Scientist: The target is a lipocalin-like protein from Christiangramia, possibly just one domain of it, and the binder is a nanobody of 119 residues.

Target: MRKLIILFVASIFLSSCSSSDDSLLIVDLTVDSLSGTWKMTDAYVSPGGETTWQTVENGREYTFSPNGNFNATQDECPTGTYNLDLDENTLSFTCTNDTESMRSFRVVSITESEMEISYIGCIEACIYRYRKQ

Starting nanobody: QVKLQESGGGLVQPGESLTLSCAVSVRLDILFSTGWYRQAPGKQREMVASISSRGRTKYLDSVKGRFTVSRDNTKNTVKLQMNSLKPEDTAIYYCNALTEEDYNFDHYWGQGTQVTVSS

Predicted starting complex, target first:
Amino acid sequence: MRKLIILFVASIFLSSCSSSDDSLLIVDLTVDSLSGTWKMTDAYVSPGGETTWQTVENGREYTFSPNGNFNATQDECPTGTYNLDLDENTLSFTCTNDTESMRSFRVVSITESEMEISYIGCIEACIYRYRKQ
Amino acid sequence: QVKLQESGGGLVQPGESLTLSCAVSVRLDILFSTGWYRQAPGKQREMVASISSRGRTKYLDSVKGRFTVSRDNTKNTVKLQMNSLKPEDTAIYYCNALTEEDYNFDHYWGQGTQVTVSS
Repeated sequence: MRKLIILFVASIFLSSCSSSDDSLLIVDLTVDSLSGTWKMTDAYVSPGGETTWQTVENGREYTFSPNGNFNATQDECPTGTYNLDLDENTLSFTCTNDTESMRSFRVVSITESEMEISYIGCIEACIYRYRKQ
Repeated sequence: QVKLQESGGGLVQPGESLTLSCAVSVRLDILFSTGWYRQAPGKQREMVASISSRGRTKYLDSVKGRFTVSRDNTKNTVKLQMNSLKPEDTAIYYCNALTEEDYNFDHYWGQGTQVTVSS
């Protein structure tokens, strides 16, 4: 007797599946592909242990300008400059008041309409989805 | 607020060991990470070792195999064991905690402790 082997299929595997709903083609990270306004729609965040994607209502917006400036809603750093490291796919922010320049993300993927970025300071999962407005 | 207090820095010879300790004012299991950064004169602050709430660790490549981060959740302390110290390890070492609130990450820092490895 027995066995109660419940295989929990972690929902983590679903986020990596290609489907017709994921038909948006990944594009290269460039100043042009990044430029525009992006609204946070989902977060995959855990200090440790398992988590799931959570919908973000009325999320933060980032607007990236081709000249290297950004602005943000709902952020302690509402304006500043950004830097792209295209070799490492890294997006780094410098606030107008340059005391908090340690905010950097790896761009996990970008399409014409969606972007996933991961906070480089996390050991576990700190991944955010943004949708182009 | 998270308050952090380092101890254990000092002057040592190459090849010697030191243990840094950090007292943290909150439970470690609610933090995204705790760990150690360092800053040498004229250089940017860099992550040396970090440990997550469930014990997963991450290390700077140049210290792997020599340094070990650990924690004691009952005492709210984080330690850095530094073995086989080299002159390039000379820096101010900062204890760090990472928190997250409303998708904003905040780093909290101690005042730092000097580690000097003579050349």

Where does the nanobody sit?

Colleague: Across strands carrying the target's Met40, Val45, Arg103, Tyr119 and Tyr128, and against the loops from Pro47 to Gly49 and Gly121 to Glu124. Numbering runs sequentially along each chain, without an antibody scheme. Every structure and binding outcome here comes from prediction, with nothing measured.

Scientist: The starting design is our incumbent, the best so far. What happens with Ser33 to Arg, in its CDR1?

Colleague: That variant underperforms in silico. Ser33 rests against the target's Ile123. Arginine keeps that contact and adds a hydrogen bond to the Gly121 backbone, but the binder's Ser50 loses Ile123 and its Tyr37 loses the target's Met102. Accommodating the long side chain may cost more than the bond returns.

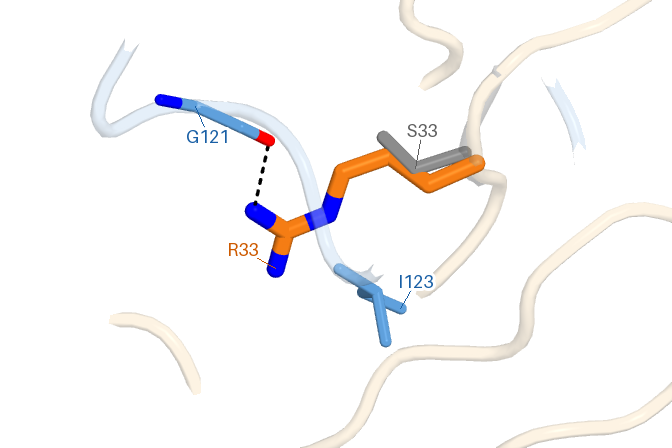
Ser33 to Arg near the target's Gly121 and Ile123, with the old side chain gray, the new one orange and target residues blue. These views use one predicted model apiece and draw its polar contacts as dashes; the description keeps to bonds found in a majority of the models.

Scientist: And Asn104 to Tyr, in CDR3?

Colleague: The predicted effect is negative. Asn104 hydrogen-bonds to the target's Arg60, whereas tyrosine lies against Asp75, Glu76 and Arg103. The binder's Ser53 also loses its bond to the target's Gly48 backbone. In this charged patch, a ring seems a poor trade for a well-placed amide.

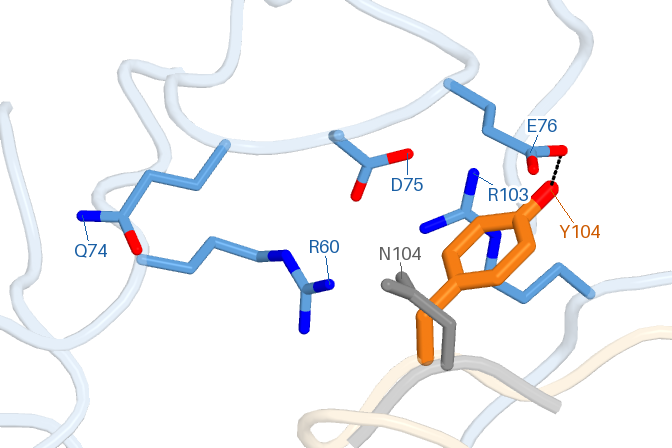
Asn104 to Tyr among the target's Arg60, Asp75, Glu76 and Arg103.

Scientist: How does Ser52 to Glu fare in CDR2?

Colleague: It comes out far behind in the prediction. Serine touches the target's Ile123 and Glu124 and hydrogen-bonds to the latter. The variant has no reliable placement, so I can only infer that a longer, negative side chain fits badly beside that glutamate.

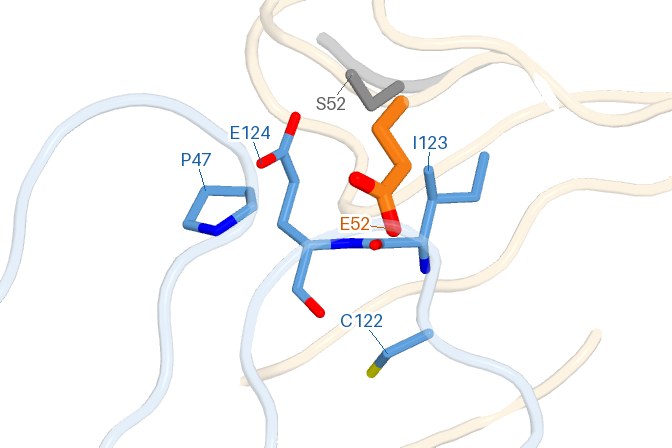
Ser52 to Glu, laid onto the incumbent's pose, near the target's Pro47, Ile123 and Glu124.

Scientist: What about Arg54 to Asn, in the same loop?

Colleague: It is predicted to be very harmful. Arg54 lies along the target's Gly48 and Gly49, and with asparagine the complex becomes uncertain. Glycines leave their backbone exposed for a large side chain to cover, and asparagine may be too short for that.

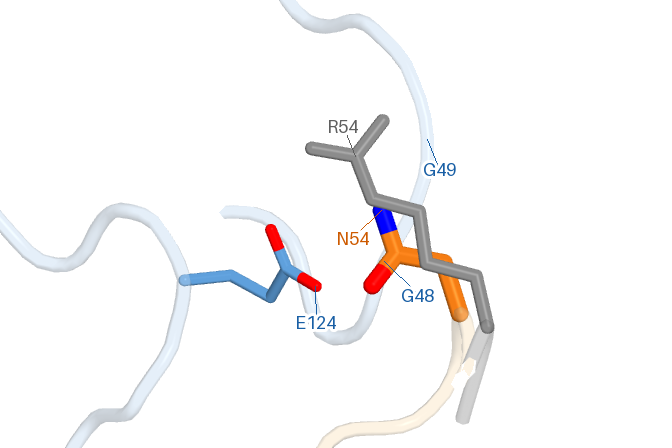
Arg54 to Asn, overlaid on the incumbent's pose, with the target's Gly48, Gly49 and Glu124.

Scientist: Suppose the change is Ser52 to Gln.

Colleague: That underperforms badly in silico, with no trustworthy arrangement to replace serine's contacts with the target's Ile123 and Glu124. Glutamine is about glutamate's size but neutral, so charge alone cannot explain both results. Limited room is the likelier shared cause.

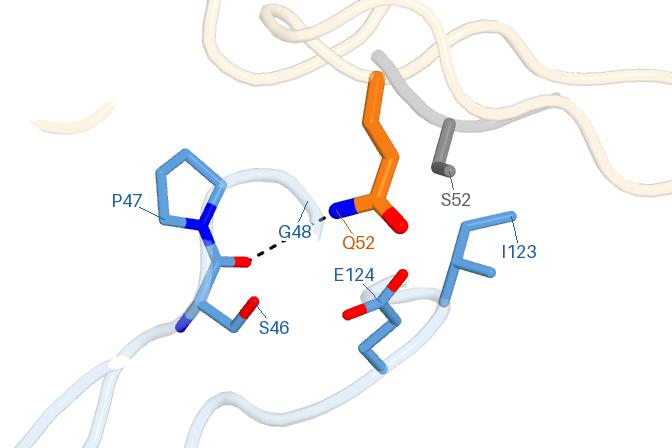
Ser52 to Gln beside the target's Pro47, Gly48, Ile123 and Glu124.

Scientist: What does the binder's Asn104 to Arg do?

Colleague: It comes out behind in the prediction. The bond to the target's Arg60 goes, and the new arginine presses against the target's Arg103, positive beside positive. The nanobody shifts, and its Phe32, Tyr37 and Ser52 lose Cys126, Met102 and Ile123, respectively. Repulsion may contribute, though both replacements here share the loss of the Arg60 bond.

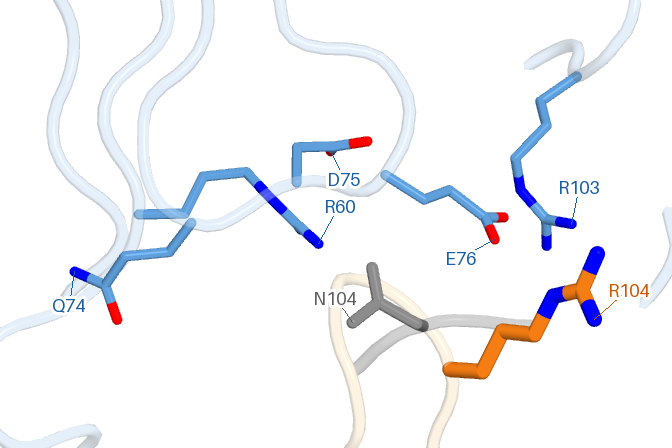
Asn104 to Arg with the target's Arg60, Glu76 and Arg103.

Scientist: And Phe32 to Ser, in CDR1?

Colleague: The predicted effect is strongly negative. The phenyl ring bridges two stretches of the target, Val45 to Pro47 on one side and Cys122 and Cys126 on the other. With serine, no dependable binding mode emerges, presumably because it cannot fill that space.

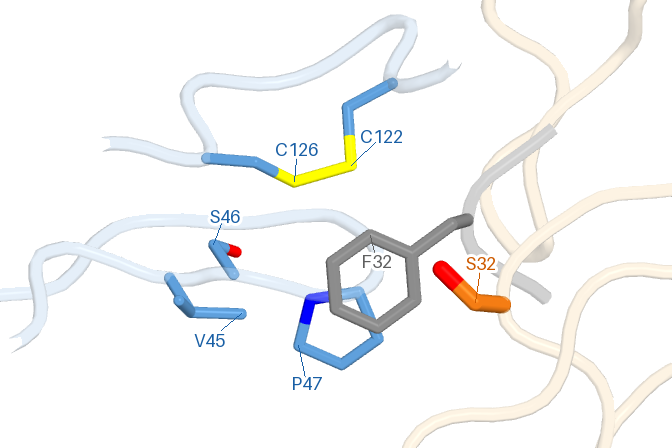
Phe32 to Ser amid the target's Val45, Ser46, Pro47, Cys122 and Cys126.

Scientist: Next door, how about Ser33 to Tyr?

Colleague: It is predicted to be harmful. Serine's contact with the target's Ile123 gives way to a complex too uncertain to interpret. Taken with the arginine result, this suggests little room for bulk against that loop.

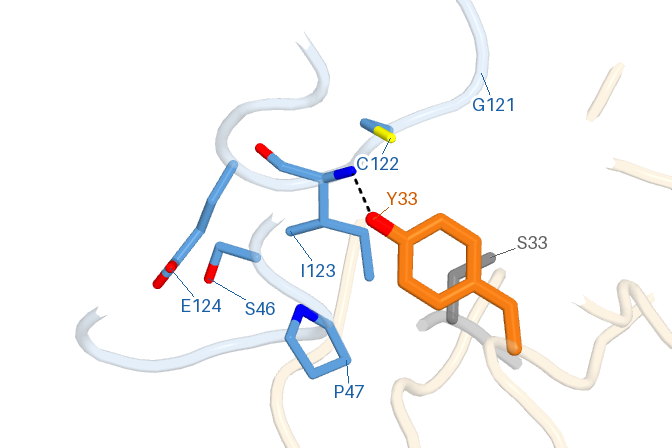
Ser33 to Tyr near the target's Pro47, Gly121, Cys122 and Ile123.

Scientist: What of the binder's Phe105 to Glu, in CDR3?

Colleague: This variant outperforms the incumbent in silico and takes its place. Phenylalanine touches the target's Tyr119, Cys122, Cys126 and Tyr128. Glutamate gives up the cysteines, keeps both tyrosines, hydrogen-bonds to Tyr128 and forms a salt bridge with the target's Arg103. Elsewhere, the binder's Arg56 gains Glu124, while its Tyr37 loses Met102 and its Ser53 loses the Gly48 bond. Tyrosine hydroxyls and a nearby arginine plausibly suit a carboxylate, although the smaller size may matter too.

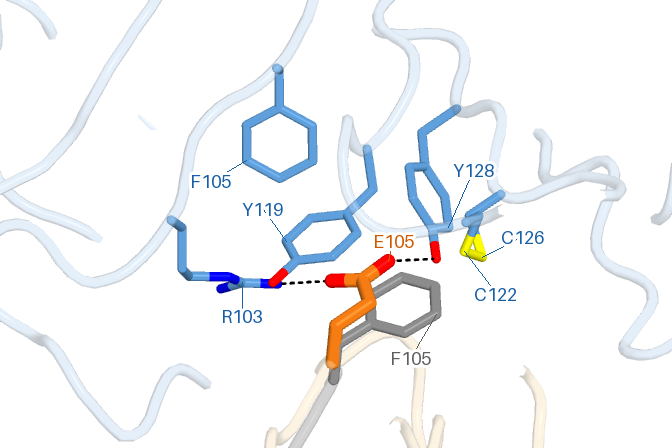
The binder's Phe105 to Glu, with the target's Arg103, Tyr119, Cys122, Cys126 and Tyr128.

Scientist: With Glu105 in place, what does Arg54 to Tyr do?

Colleague: It is predicted to be harmless but no better, so arginine stays. Tyrosine covers the target's Gly48 and Gly49 as arginine does and also reaches Pro47, while the binder's Leu98 loses Gly121. Since a neutral ring serves and asparagine does not, reach appears more important than charge.

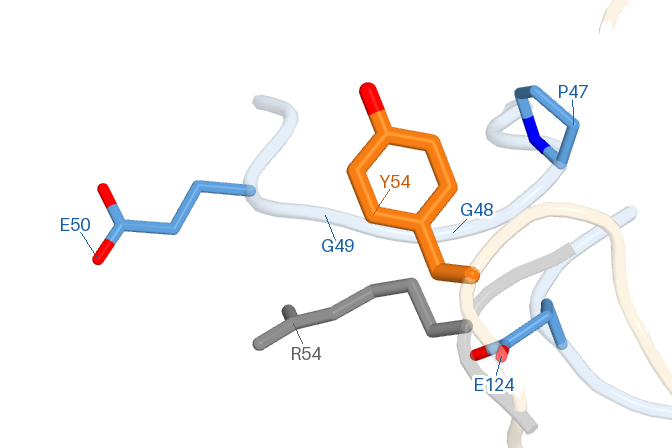
Arg54 to Tyr alongside the target's Pro47, Gly48 and Gly49.

Scientist: And the binder's Glu105 to Ile?

Colleague: It comes out about level in the prediction, and the incumbent keeps glutamate. Isoleucine gives up the salt bridge and hydrogen bond but nestles against the target's Phe105, Tyr119 and Tyr128. The binder's Glu100 now bonds to Tyr128. So the salt bridge looks dispensable, and hydrophobic contact, perhaps helped by Glu100, seems able to compensate.

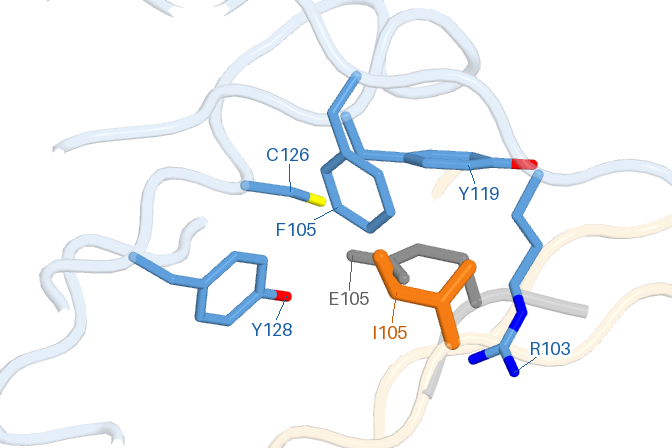
The binder's Glu105 to Ile, with the target's Arg103, Phe105, Tyr119 and Tyr128.

Scientist: How does Phe32 to Tyr compare?

Colleague: The predicted effect is positive, making this the new incumbent. The ring stays against the target's Ser46, Pro47 and Cys126, exchanging Val45 for Cys122, and the residue now hydrogen-bonds to the backbone of Ser46, Glu124 and Ala125. The added hydroxyl probably satisfies polar groups that phenylalanine cannot. Its neighbors adjust too: the binder's Ser52 leaves Glu124 and bonds to the Pro47 backbone, its Arg54 gains Pro47, and its Ser33 loses Ile123.

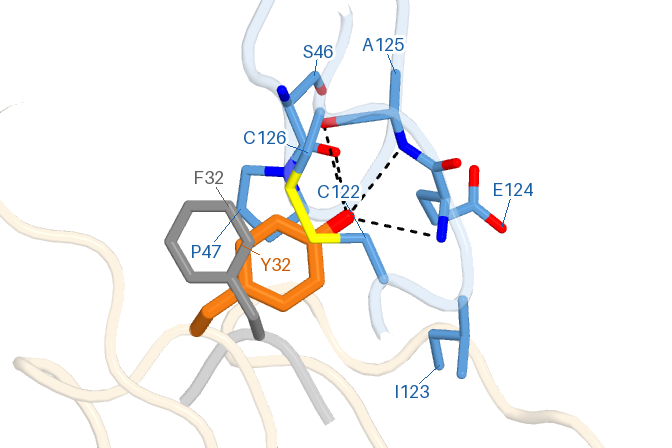
Phe32 to Tyr among the target's Ser46, Pro47, Cys122, Glu124, Ala125 and Cys126.

Scientist: What about the binder's Tyr103 to Thr, in CDR3?

Colleague: It falls far behind in the prediction. Tyr103 spreads over the target's Met40, Ala43, Val45, Val56 and Tyr128, while its backbone bonds to Arg60. The threonine variant cannot be placed with confidence. That backbone bond is still chemically possible, so losing the ring's broad hydrophobic contact is the likelier problem.

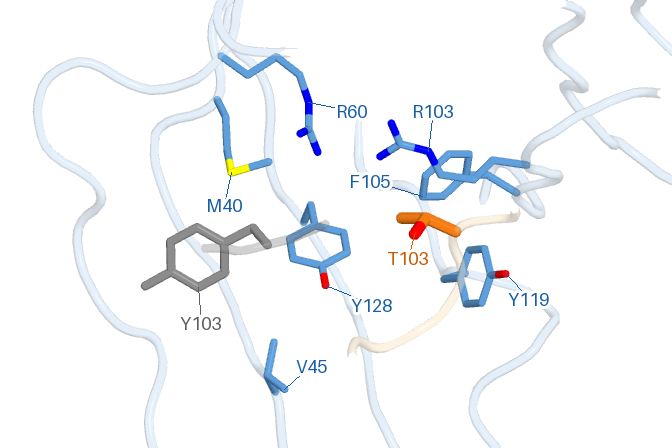
The binder's Tyr103 to Thr, laid onto the incumbent's pose, near the target's Met40, Val45, Arg60 and Tyr128.

Scientist: And Leu98 to Trp, also in CDR3?

Colleague: That is predicted to be very harmful. Tryptophan touches the same target residues as leucine, Tyr119 and Cys122, so its bulk adds no partner. Meanwhile, the binder's Tyr32 loses its bond to the Glu124 backbone, and its Arg54 loses one to the Gly48 backbone. The larger ring may push the neighboring loops out of alignment.

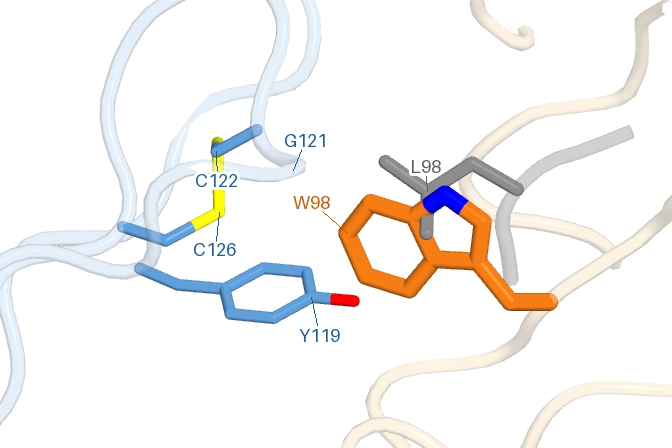
Leu98 to Trp next to the target's Tyr119, Gly121, Cys122 and Cys126.

Scientist: What happens with Tyr32 to Gly?

Colleague: It underperforms by a wide margin in silico, and the nanobody's position becomes unclear. Glycine has neither the ring that lies against the target's Pro47 and cysteines nor a hydroxyl to offer the surrounding backbone. Like serine, it points to a space that needs filling.

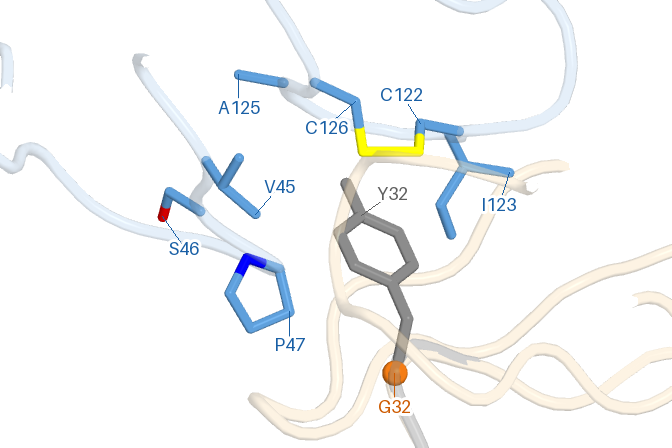
Tyr32 to Gly, superimposed on the incumbent's pose, with the target's Ser46, Pro47, Cys122 and Cys126.

Scientist: How about Ser52 to Asp?

Colleague: The predicted effect is sharply negative. In the incumbent, serine sits against the target's Pro47 and Ile123 and bonds to the Pro47 backbone. Aspartate yields no credible complex. Although short, it is charged and normally cannot donate a hydrogen bond to a backbone carbonyl, which may explain the result.

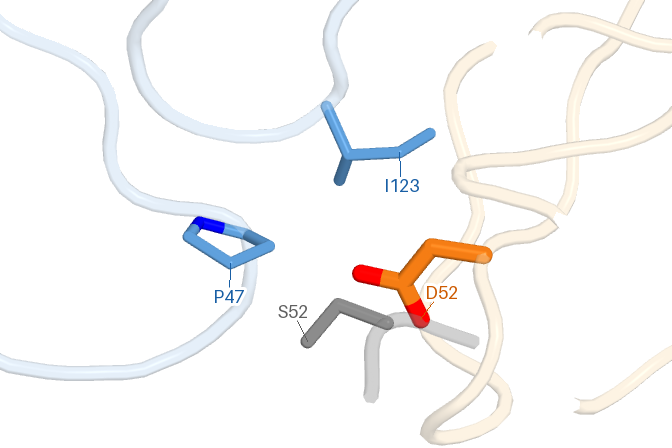
Ser52 to Asp by the target's Pro47 and Ile123.

Scientist: And Ser52 to Thr?

Colleague: It is predicted to be helpful, and becomes the incumbent. Threonine keeps the bond to the target's Pro47 backbone and the contacts with Pro47 and Ile123, while the binder's Tyr103 loses Val45. These contacts do not explain the gain. The extra methyl might improve the fit or steady the hydroxyl.

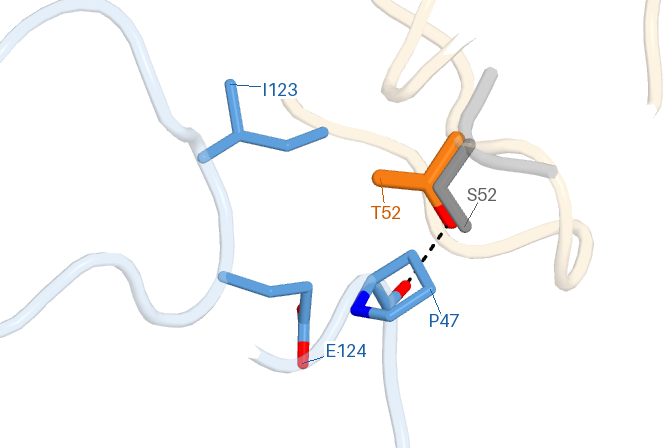
Ser52 to Thr with the target's Pro47, Ile123 and Glu124.

Scientist: Which design is best overall?

Colleague: The one combining Phe105 to Glu, Phe32 to Tyr and Ser52 to Thr. It comes out far ahead of the start in the prediction, with a confidently modelled interface.

Final nanobody: QVKLQESGGGLVQPGESLTLSCAVSVRLDILYSTGWYRQAPGKQREMVASITSRGRTKYLDSVKGRFTVSRDNTKNTVKLQMNSLKPEDTAIYYCNALTEEDYNEDHYWGQGTQVTVSS

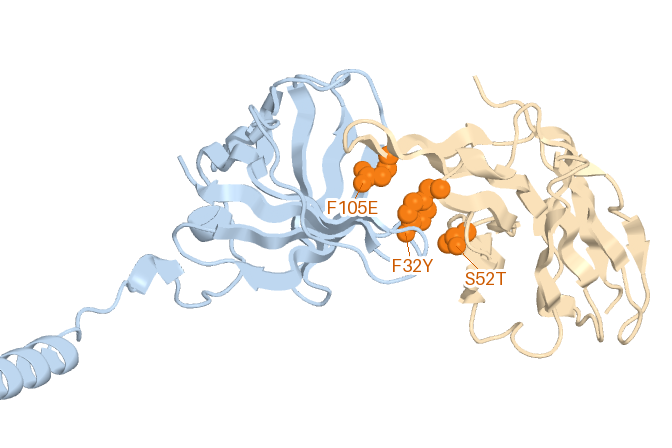
The whole final complex, with the target pale blue, the binder pale orange and side chains that differ from the start as orange spheres.

Scientist: So what does this target want from a binder?

Colleague: The predictions favor two aromatic anchors. One is the binder's Tyr32, filling the space between the target's Pro47 and cysteines and bonding to nearby backbone. The other is the binder's Tyr103, over the hydrophobic patch around Met40 and Val56.

In CDR2, they favor a small hydroxyl side chain at 52, preferably threonine, against the target's Pro47 and Ile123, and a large one at 54, arginine or tyrosine, along the glycine loop. In CDR3, they favor leucine at 98 and asparagine at 104, which in the final model bonds to the target's Arg60 and Arg103. Binder position 105 accepts glutamate or isoleucine against the target's Tyr119 and Tyr128. The final Glu105 keeps its Tyr128 bond without the salt bridge.

The predictions argue against shrinking binder positions 32, 54 or 103, adding bulk at 33, 98 or 104, and placing a long or acidic side chain at 52.